User: My target is an anti-sigma factor antagonist from Actinomycetes: MRIERSTRGTVLVVALRGELDGAVASEVHDELDGLVAGGGGGVALDLGGMTYVSSAGLRFLLLVHHHARRRGVRLALAGVRPDVHEVMAATGFIDAFVVADSVDDAVEALVR

My starting design is a 67-residue minibinder: PSPYMKRLLKIWKKLEKLVKKIKDKDVRDKAQKILDESKAAGDKDRDATEELLFQLYLIIIDNHDIN

Backbone model:
């Protein structure tokens, strides 16, 4: 799993690439949580490169969302692949997030 | 209803189905109580609602393979 960051205007874009499981979530927790906490103009999580998510990975995404909400940081998910989306939908998670088809759409949702 | 309340109604409907699928009675009862408490808080106490939904989603993740 790799984390890449960039900006689109005031929005911080954080890309996750690879597989998100419990071991990976533990490794990247502080880095991702710190990036999201610093996203005062909103944060778009680009999940287009996330090829797999485990139950532990879902817990991690939920924790990130929860922390963002508590800090007043707006968070949107972008580019969730169909197979990953199916896993998120089966557990009800997809409804907890703002989800966009692309990073551009996520940025638009965050600035409105 | 507010846009937030419209989102909650959709979420509650989905979560009701997922909670009913939990096999362990004690876990299912705890999840149902949290769901009911989130409905009682609703739009009038958004912080409480979001905390309760967070707890409920965690229970569902831990028990999603039981269905």
């Amino acid at each position: 799993m790799r984390i890449e960051r960039s900006t689109r205007g005031t929005v911080l874009v954080v890309a996750l690439r690879g597989e998100l499981d419990g071991a990976v979530a533990s490794e990247v927790h502080d880095e991702l949580d710190g990036l999201v906490a610093g996203g005062g103009g909103g944060v778009a999580l680009d999940l287009g490169g996330m090829t797999y998510v485990s139950s532990a990975g879902l817990r991690f995404l939920l924790l990130v969302h929860h922390h963002a909400r508590r800090r007043g940081v707006r968070l949107a998910l972008a580019g969730v692949r169909p197979d990953v989306h199916e896993v998120m939908a089966a557990t009800g998670f997809i409804d907890a997030f703002v989800v966009a088809d692309s990073v551009d759409d996520a940025v638009e949702a965050l600035v409105r | 209803p507010s846009p937030y309340m419209k989102r909650l109604l959709k979420i509650w409907k989905k979560l009701e189905k997922l909670v009913k699928k939990i096999k362990d009675k004690d876990v299912r009862d705890k999840a149902q109580k949290i769901l009911d408490e989130s409905k009682a808080a609703g739009d009038k106490d958004r912080d409480a609602t979001e905390e309760l939904l967070f707890q409920l989603y965690l229970i569902i993740i831990d028990n999603h393979d039981i269905n």

What is the site like?

Model: It is mostly helical. The binder's third helix covers target Leu58, Leu62 and Leu63, which are bordered by basic Arg59, Arg69 and Arg70. Its first helix meets target Thr91, Gly92 and Asp95. All structures and binding outcomes here are computed, with no experiments behind them.

User: Which way does affinity shift with serine in place of binder Asp47 and tyrosine in place of Ile61?

Model: Sharply downward, by prediction. Asp47 paired with target Arg69, and Ile61 nestled against target Ser55, Leu58, Arg59 and Phe93. The mutant cannot be placed reliably, so lost charge and excess bulk are only possible causes. The start remains our reference, the design to beat.

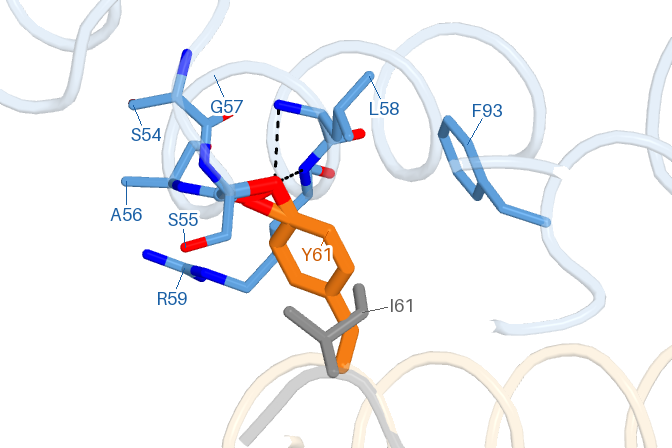
Tyrosine (new, orange) in place of Ile61 (old, gray), with target residues including Ser55, Leu58 and Arg59 in blue. Only one of the repeated predictions is pictured each time, with dashes for its possible hydrogen bonds; the text goes by what most predictions agree on, which may be fewer bonds.

User: Is asparagine in place of Lys14, with arginine in place of Tyr57, harmful or helpful?

Model: Helpful, the prediction suggests, and this becomes the reference. Arg57 keeps tyrosine's contacts with target Leu62 and Ala96 and hydrogen-bonds to the target's Gly92 backbone. On the first helix, position 14 trades a backbone bond at target Ala89 for a hydrogen bond to Asp95.

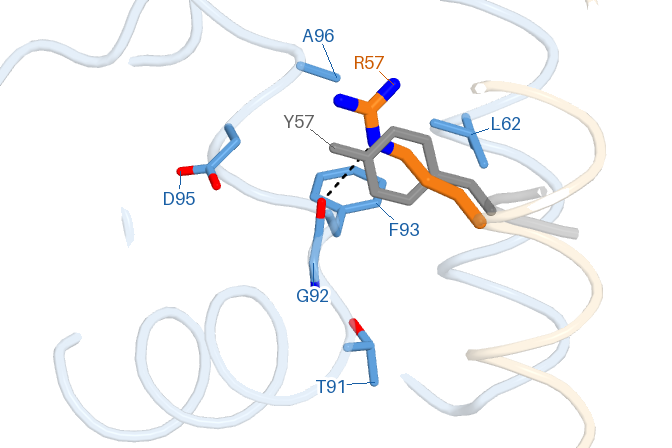
Arginine in place of Tyr57, near target Leu62, Gly92 and Ala96.

User: Is asparagine in place of Leu18, with glutamine in place of Asp62, an upgrade?

Model: No, a predicted downgrade. Leu18 rested on target Ala90 and Thr91, which polar asparagine only grazes. Neutral Gln62 gives up the salt bridge to target Arg59.

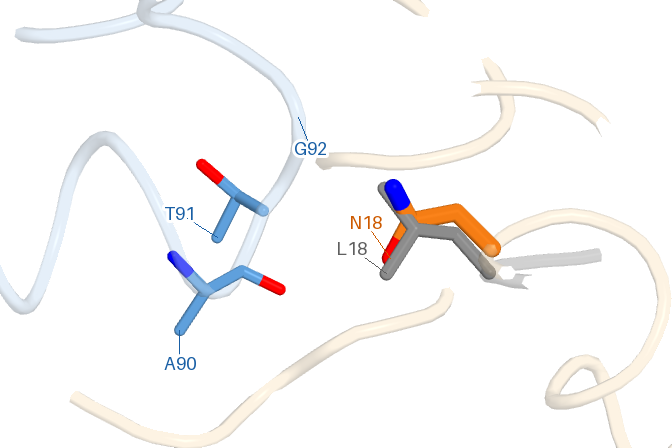
Asparagine in place of Leu18, beside target Ala90, Thr91 and Gly92.

User: Would ordering lysine in place of Arg57 and arginine in place of Ile61 give me a better binder?

Model: No, a much worse one is expected, with no dependable bound structure. Lysine may not reproduce arginine's bond to target Gly92, while Arg61 would bring charge to the target leucines that isoleucine covered.

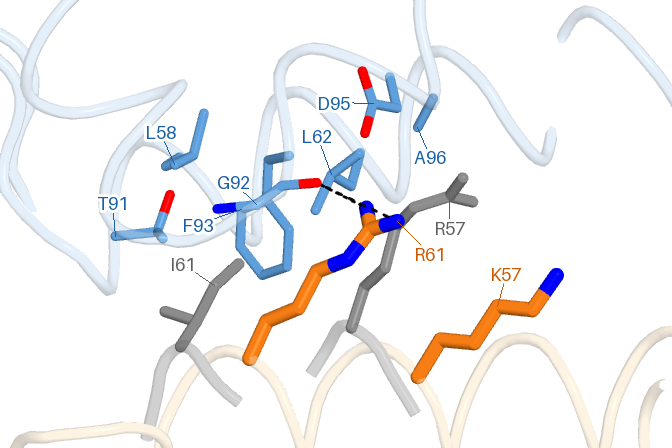
Arginine in place of Ile61 and lysine in place of Arg57, near target Leu58, Leu62 and Gly92.

User: Does methionine in place of Ile11, with aspartate in place of Asn14, weaken or strengthen the association?

Model: It weakens it in the model. Met11 makes fuller contact with target Asp95, but Asp14 replaces a hydrogen bond to that residue with a like charge, probably repelling it.

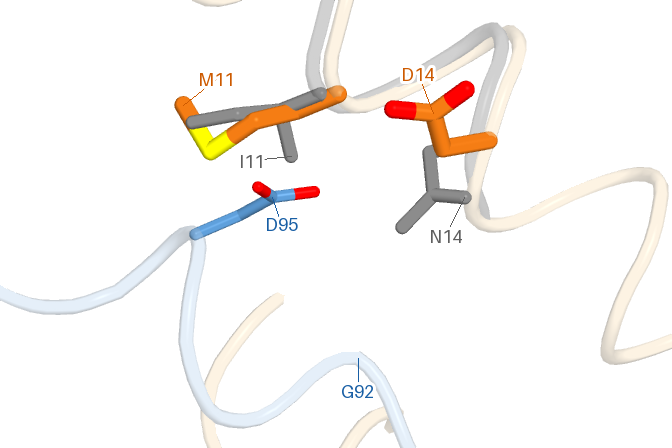
Aspartate in place of Asn14 and methionine in place of Ile11, by target Gly92 and Asp95.

User: Could serine in place of Glu50 and isoleucine in place of binder Leu58 cost some grip?

Model: Yes, the predicted grip loosens. Ser50 stays against target Arg69 and adds a hydrogen bond, while Ile58 reaches target Leu62 as well as Arg59. These contacts don't explain the decline.

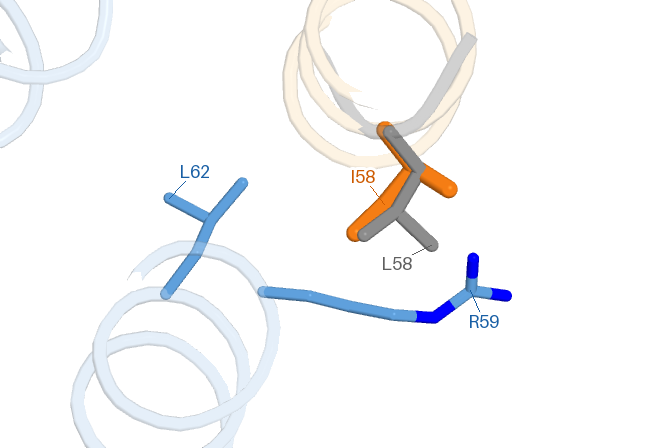
Isoleucine in place of binder Leu58, near target Arg59 and Leu62.

User: Where does affinity go with tryptophan in place of Asp47 and tyrosine in place of binder Leu58?

Model: It is expected to drop. Trp47 leans on target Arg70 but forfeits the bridge to Arg69, and Tyr58 touches target Arg59 as leucine did. Binder Asn14 also loses its hydrogen bond. Extra packing elsewhere apparently fails to compensate.

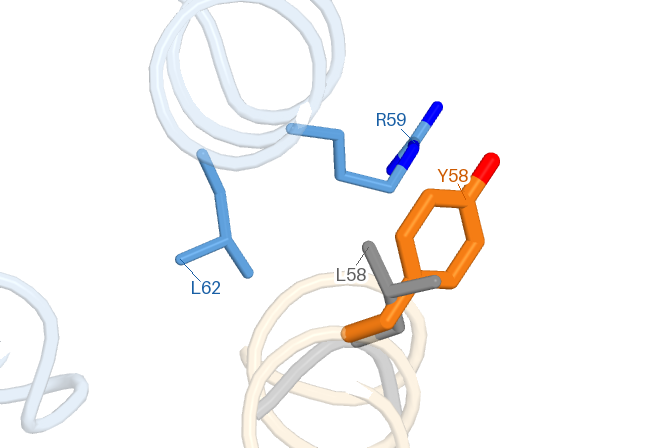
Tyrosine in place of binder Leu58, beside target Arg59 and Leu62.

User: Does glutamine in place of both Arg7 and Arg57 harm or help?

Model: It harms predicted binding. Arg7 only brushed target Asp95, and Gln7 has no lasting contact. The shorter Gln57 keeps target Leu62 but loses Ala96 and the Gly92 bond.

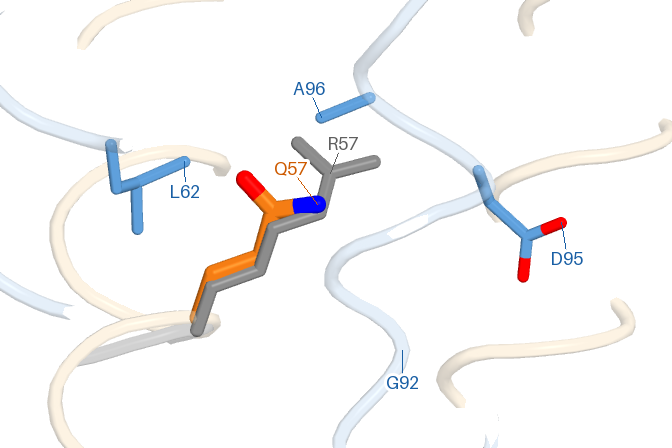
Glutamine in place of Arg57, near target Leu62, Gly92 and Ala96.

User: Is lysine in place of Leu15, with valine in place of Ile61, an upgrade over the reference?

Model: Yes, a predicted upgrade, and both carry forward. Leu15 hardly reached target Gly92; lysine bonds to that backbone and forms a salt bridge with target Asp95. Binder Arg57 switches from Gly92 to Asp95, while Asn14 lets go. The smaller Val61 keeps target Ser55 and Leu58 but leaves Leu62 and Thr91. Charge pairing plausibly outweighs the lost packing, though neither mutation is tested alone.

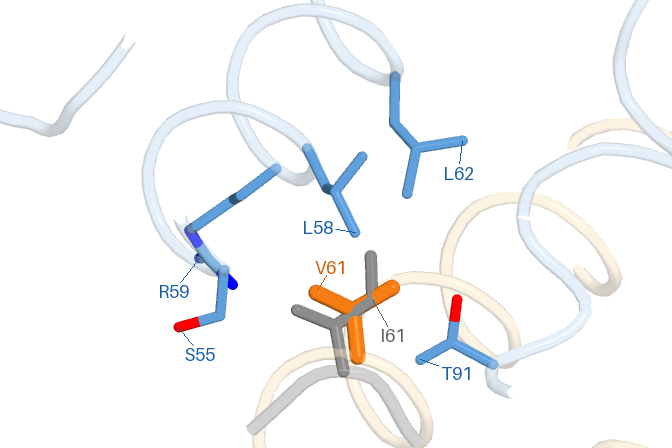
Valine in place of Ile61, among target Ser55, Leu58, Leu62 and Thr91.

User: Would tyrosine in place of both Phe54 and binder Leu58 give me a better binder?

Model: No, a worse one, by prediction. Tyr54 retains phenylalanine's contacts with target Leu62, Leu63 and His66, though its hydroxyl may suit this greasy patch poorly. Tyr58 keeps target Arg59 but loses Leu62, which leucine touches in the current reference.

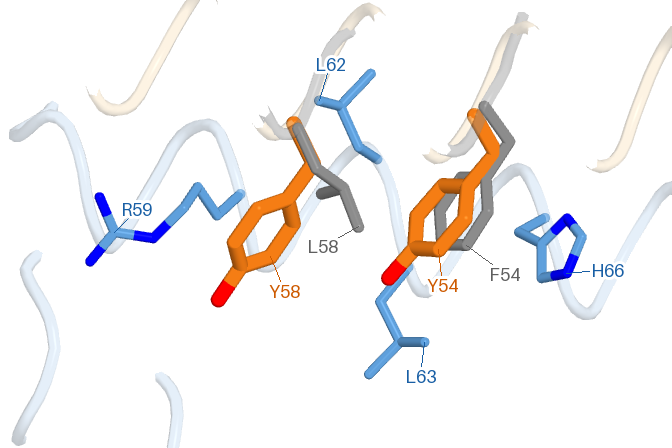
Tyrosines in place of binder Phe54 and Leu58, with target Arg59, Leu62, Leu63 and His66.

User: Does glutamate in place of Ile11, with lysine in place of Arg57, strengthen or weaken binding?

Model: It greatly weakens modelled binding, leaving no trustworthy placement. Ile11 lay against target Asp95, where glutamate could be repelled, and lysine may be a poor substitute in Arg57's bridge to that same acid.

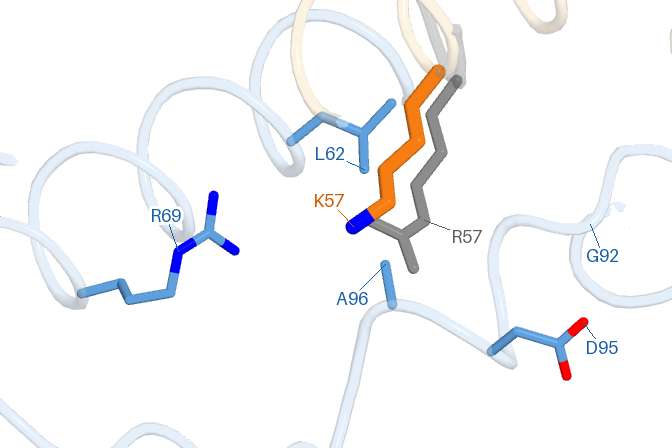
Lysine in place of Arg57, near target Leu62, Asp95 and Ala96.

User: Could glutamate in place of Lys30 and glutamine in place of Arg57 loosen the grip?

Model: Yes, the computed grip loosens greatly. Position 30, on the second helix, has no stable target contact either way. Gln57 bonds to the target's Thr91 backbone but loses Ala96 and the Asp95 bridge, the likelier cause.

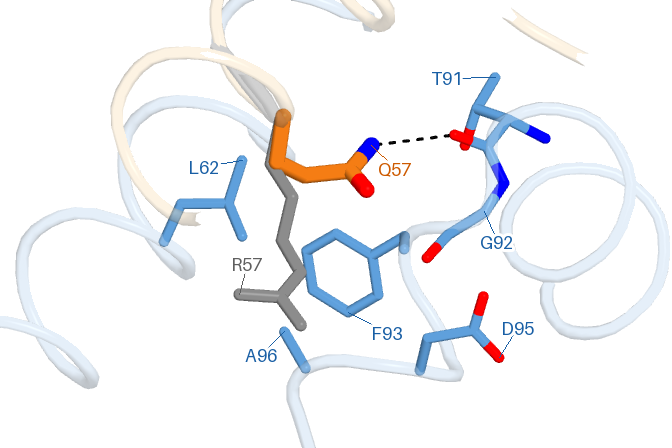
Glutamine in place of Arg57, beside target Leu62, Thr91 and Asp95.

User: Predict the affinity shift for lysine in place of Arg57 and glutamate in place of binder Leu58.

Model: A steep fall is expected. No reliable complex emerges, but the mutations plausibly disturb the bridge to target Asp95 and put charge where leucine covered target Leu62.

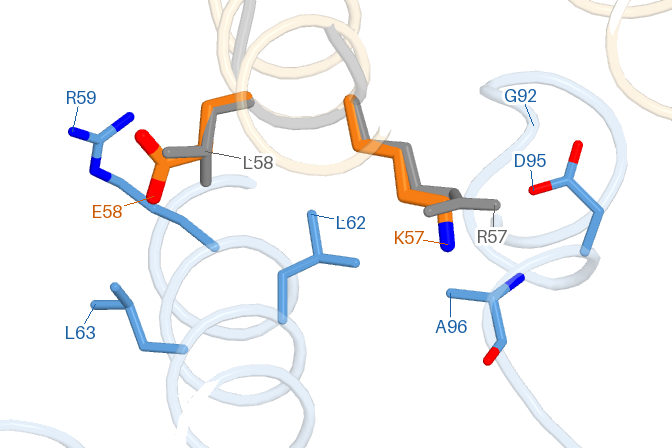
Lysine in place of Arg57 and glutamate in place of binder Leu58, overlaid on the reference's pose near target Arg59, Leu62 and Asp95.

User: Is arginine in place of Glu50, with glutamate in place of Asp62, helpful or harmful?

Model: Harmful, the model suggests. Glu62 preserves the bridge to target Arg59. Arg50 lies against target Arg69 as glutamate did, but now with like charge, and binder Asp47 loses its bridge there.

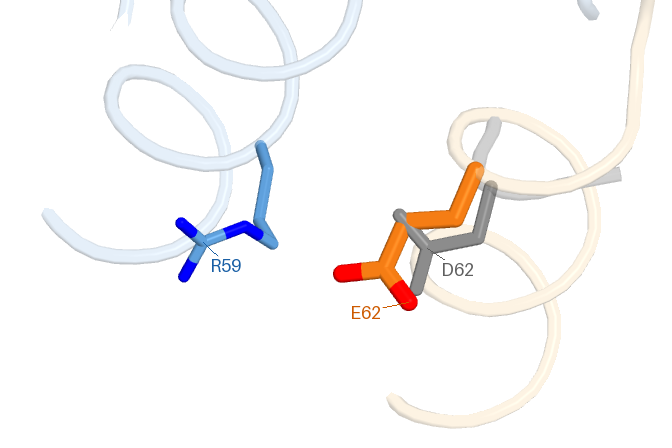
Glutamate in place of Asp62, beside target Arg59.

User: Is glutamine in place of Lys15, with methionine in place of Phe54, a step up?

Model: No, a large predicted step down. Gln15 loses the bonds to target Gly92 and Asp95, and binder Arg57's salt bridge disappears too. Flexible Met54 holds target Leu62 and His66 but misses Leu63, which the ring covered.

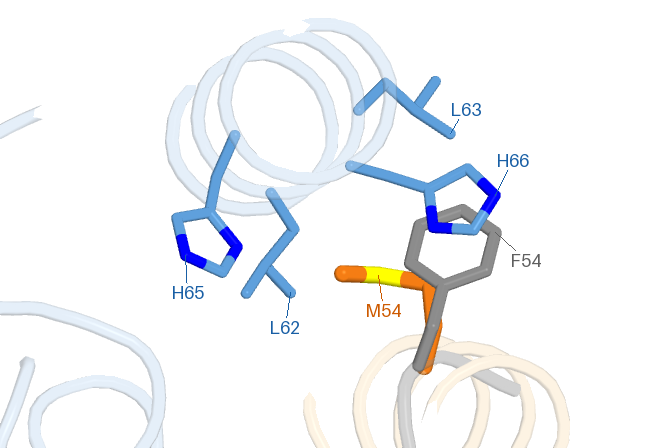
Methionine in place of Phe54, near target Leu62, Leu63 and His66.

User: Would I get a better binder with glycine in place of its Leu58 and arginine in place of Ile66?

Model: No, the prediction is far worse, with the binding geometry unresolved. Glycine removes the side chain that met target Arg59 and Leu62 and may destabilize the helix. Ile66, in the terminal loop, sat against target Ser55, Val87 and Thr91, an uncharged patch that may reject arginine.

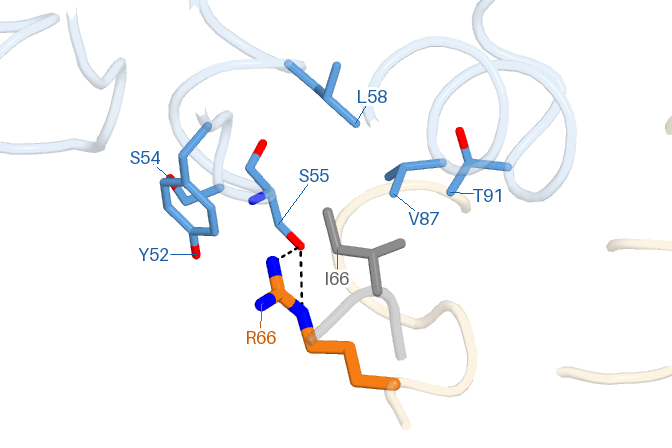
Arginine in place of Ile66, near target Ser55, Val87 and Thr91.

User: Does glutamine in place of Arg57, with aspartate in place of Ile66, weaken or strengthen the association?

Model: It weakens the modelled association severely. Gln57 again trades the target Asp95 bridge for a backbone bond at Thr91, and charged Asp66 sustains none of isoleucine's packing. Binder Glu51 also loses its bridge to target Arg70.

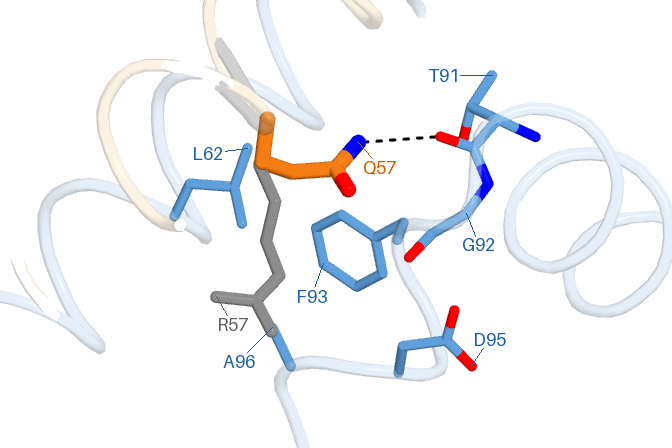
Glutamine in place of Arg57, with target Leu62, Thr91 and Asp95.

User: Could glutamate in place of Asp47 and valine in place of binder Leu58 cost any grip?

Model: No, the predicted grip tightens, making this the reference. Glu47 bridges both target Arg69 and Arg70, where the shorter aspartate reached only Arg69. Val58 keeps target Arg59 and loses Leu62. The added bridge may explain the gain, but the mutations' effects aren't separated.

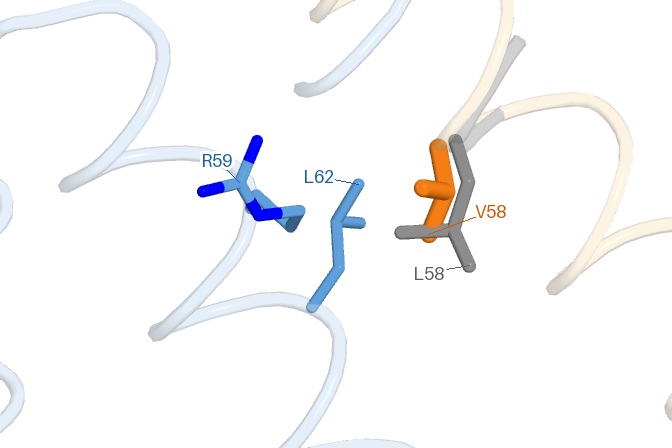
Valine in place of binder Leu58, near target Arg59 and Leu62.

User: Which way does affinity move with glutamine in place of Glu47 and arginine in place of Glu51?

Model: Far downward, by prediction. Glu47 paired with target Arg69 and Arg70, and Glu51 with target His66 and Arg70. Neither replacement holds a contact, consistent with this basic patch preferring acids.

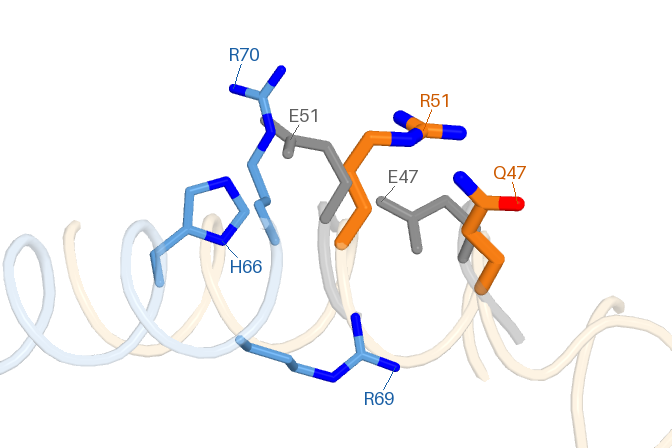
Arginine in place of Glu51 and glutamine in place of Glu47, near target His66, Arg69 and Arg70.

User: Which design is best overall?

Model: The one carrying Asn14, Lys15, Glu47, Arg57, Val58 and Val61, which has a confidently modelled interface and is predicted to bind far better than the start: PSPYMKRLLKIWKNKEKLVKKIKDKDVRDKAQKILDESKAAGDKDREATEELLFQLRVIIVDNHDIN

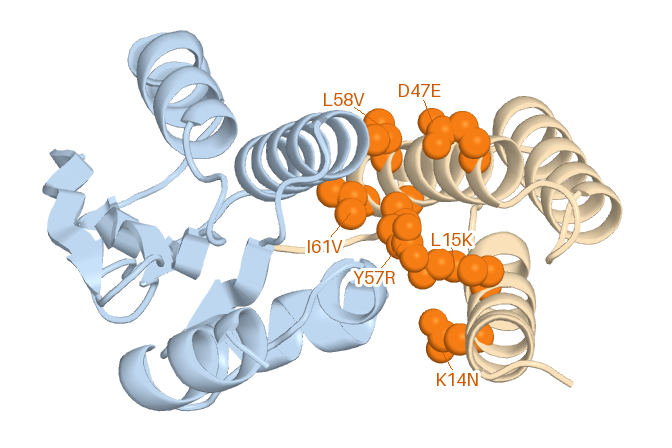
The final complex, with the target pale blue, the binder pale orange and side chains changed from the start as orange spheres.

User: What does this target want from a binder?

Model: The predictions favor a hydrophobic center flanked by complementary charges, though paired mutations leave individual roles inferred. In the center, they favor Phe54 over target Leu62, Leu63 and His66, compact valines at binder positions 58 and 61, and nonpolar Ile66 by target Val87.

The target's basic side suits acids: binder Glu47 and Glu51 toward target Arg69, Arg70 and His66, and binder Asp62 toward target Arg59. Target Asp95 suits positive partners, binder Lys15 and Arg57, the latter also lying across target Leu62 and Ala96. Every mutant replacing that arginine with lysine or glutamine fares worse.

The predictions discourage like charges beside target Asp95 or Arg69, tyrosine at binder positions 58 or 61, and charged side chains at 58, 61 or 66.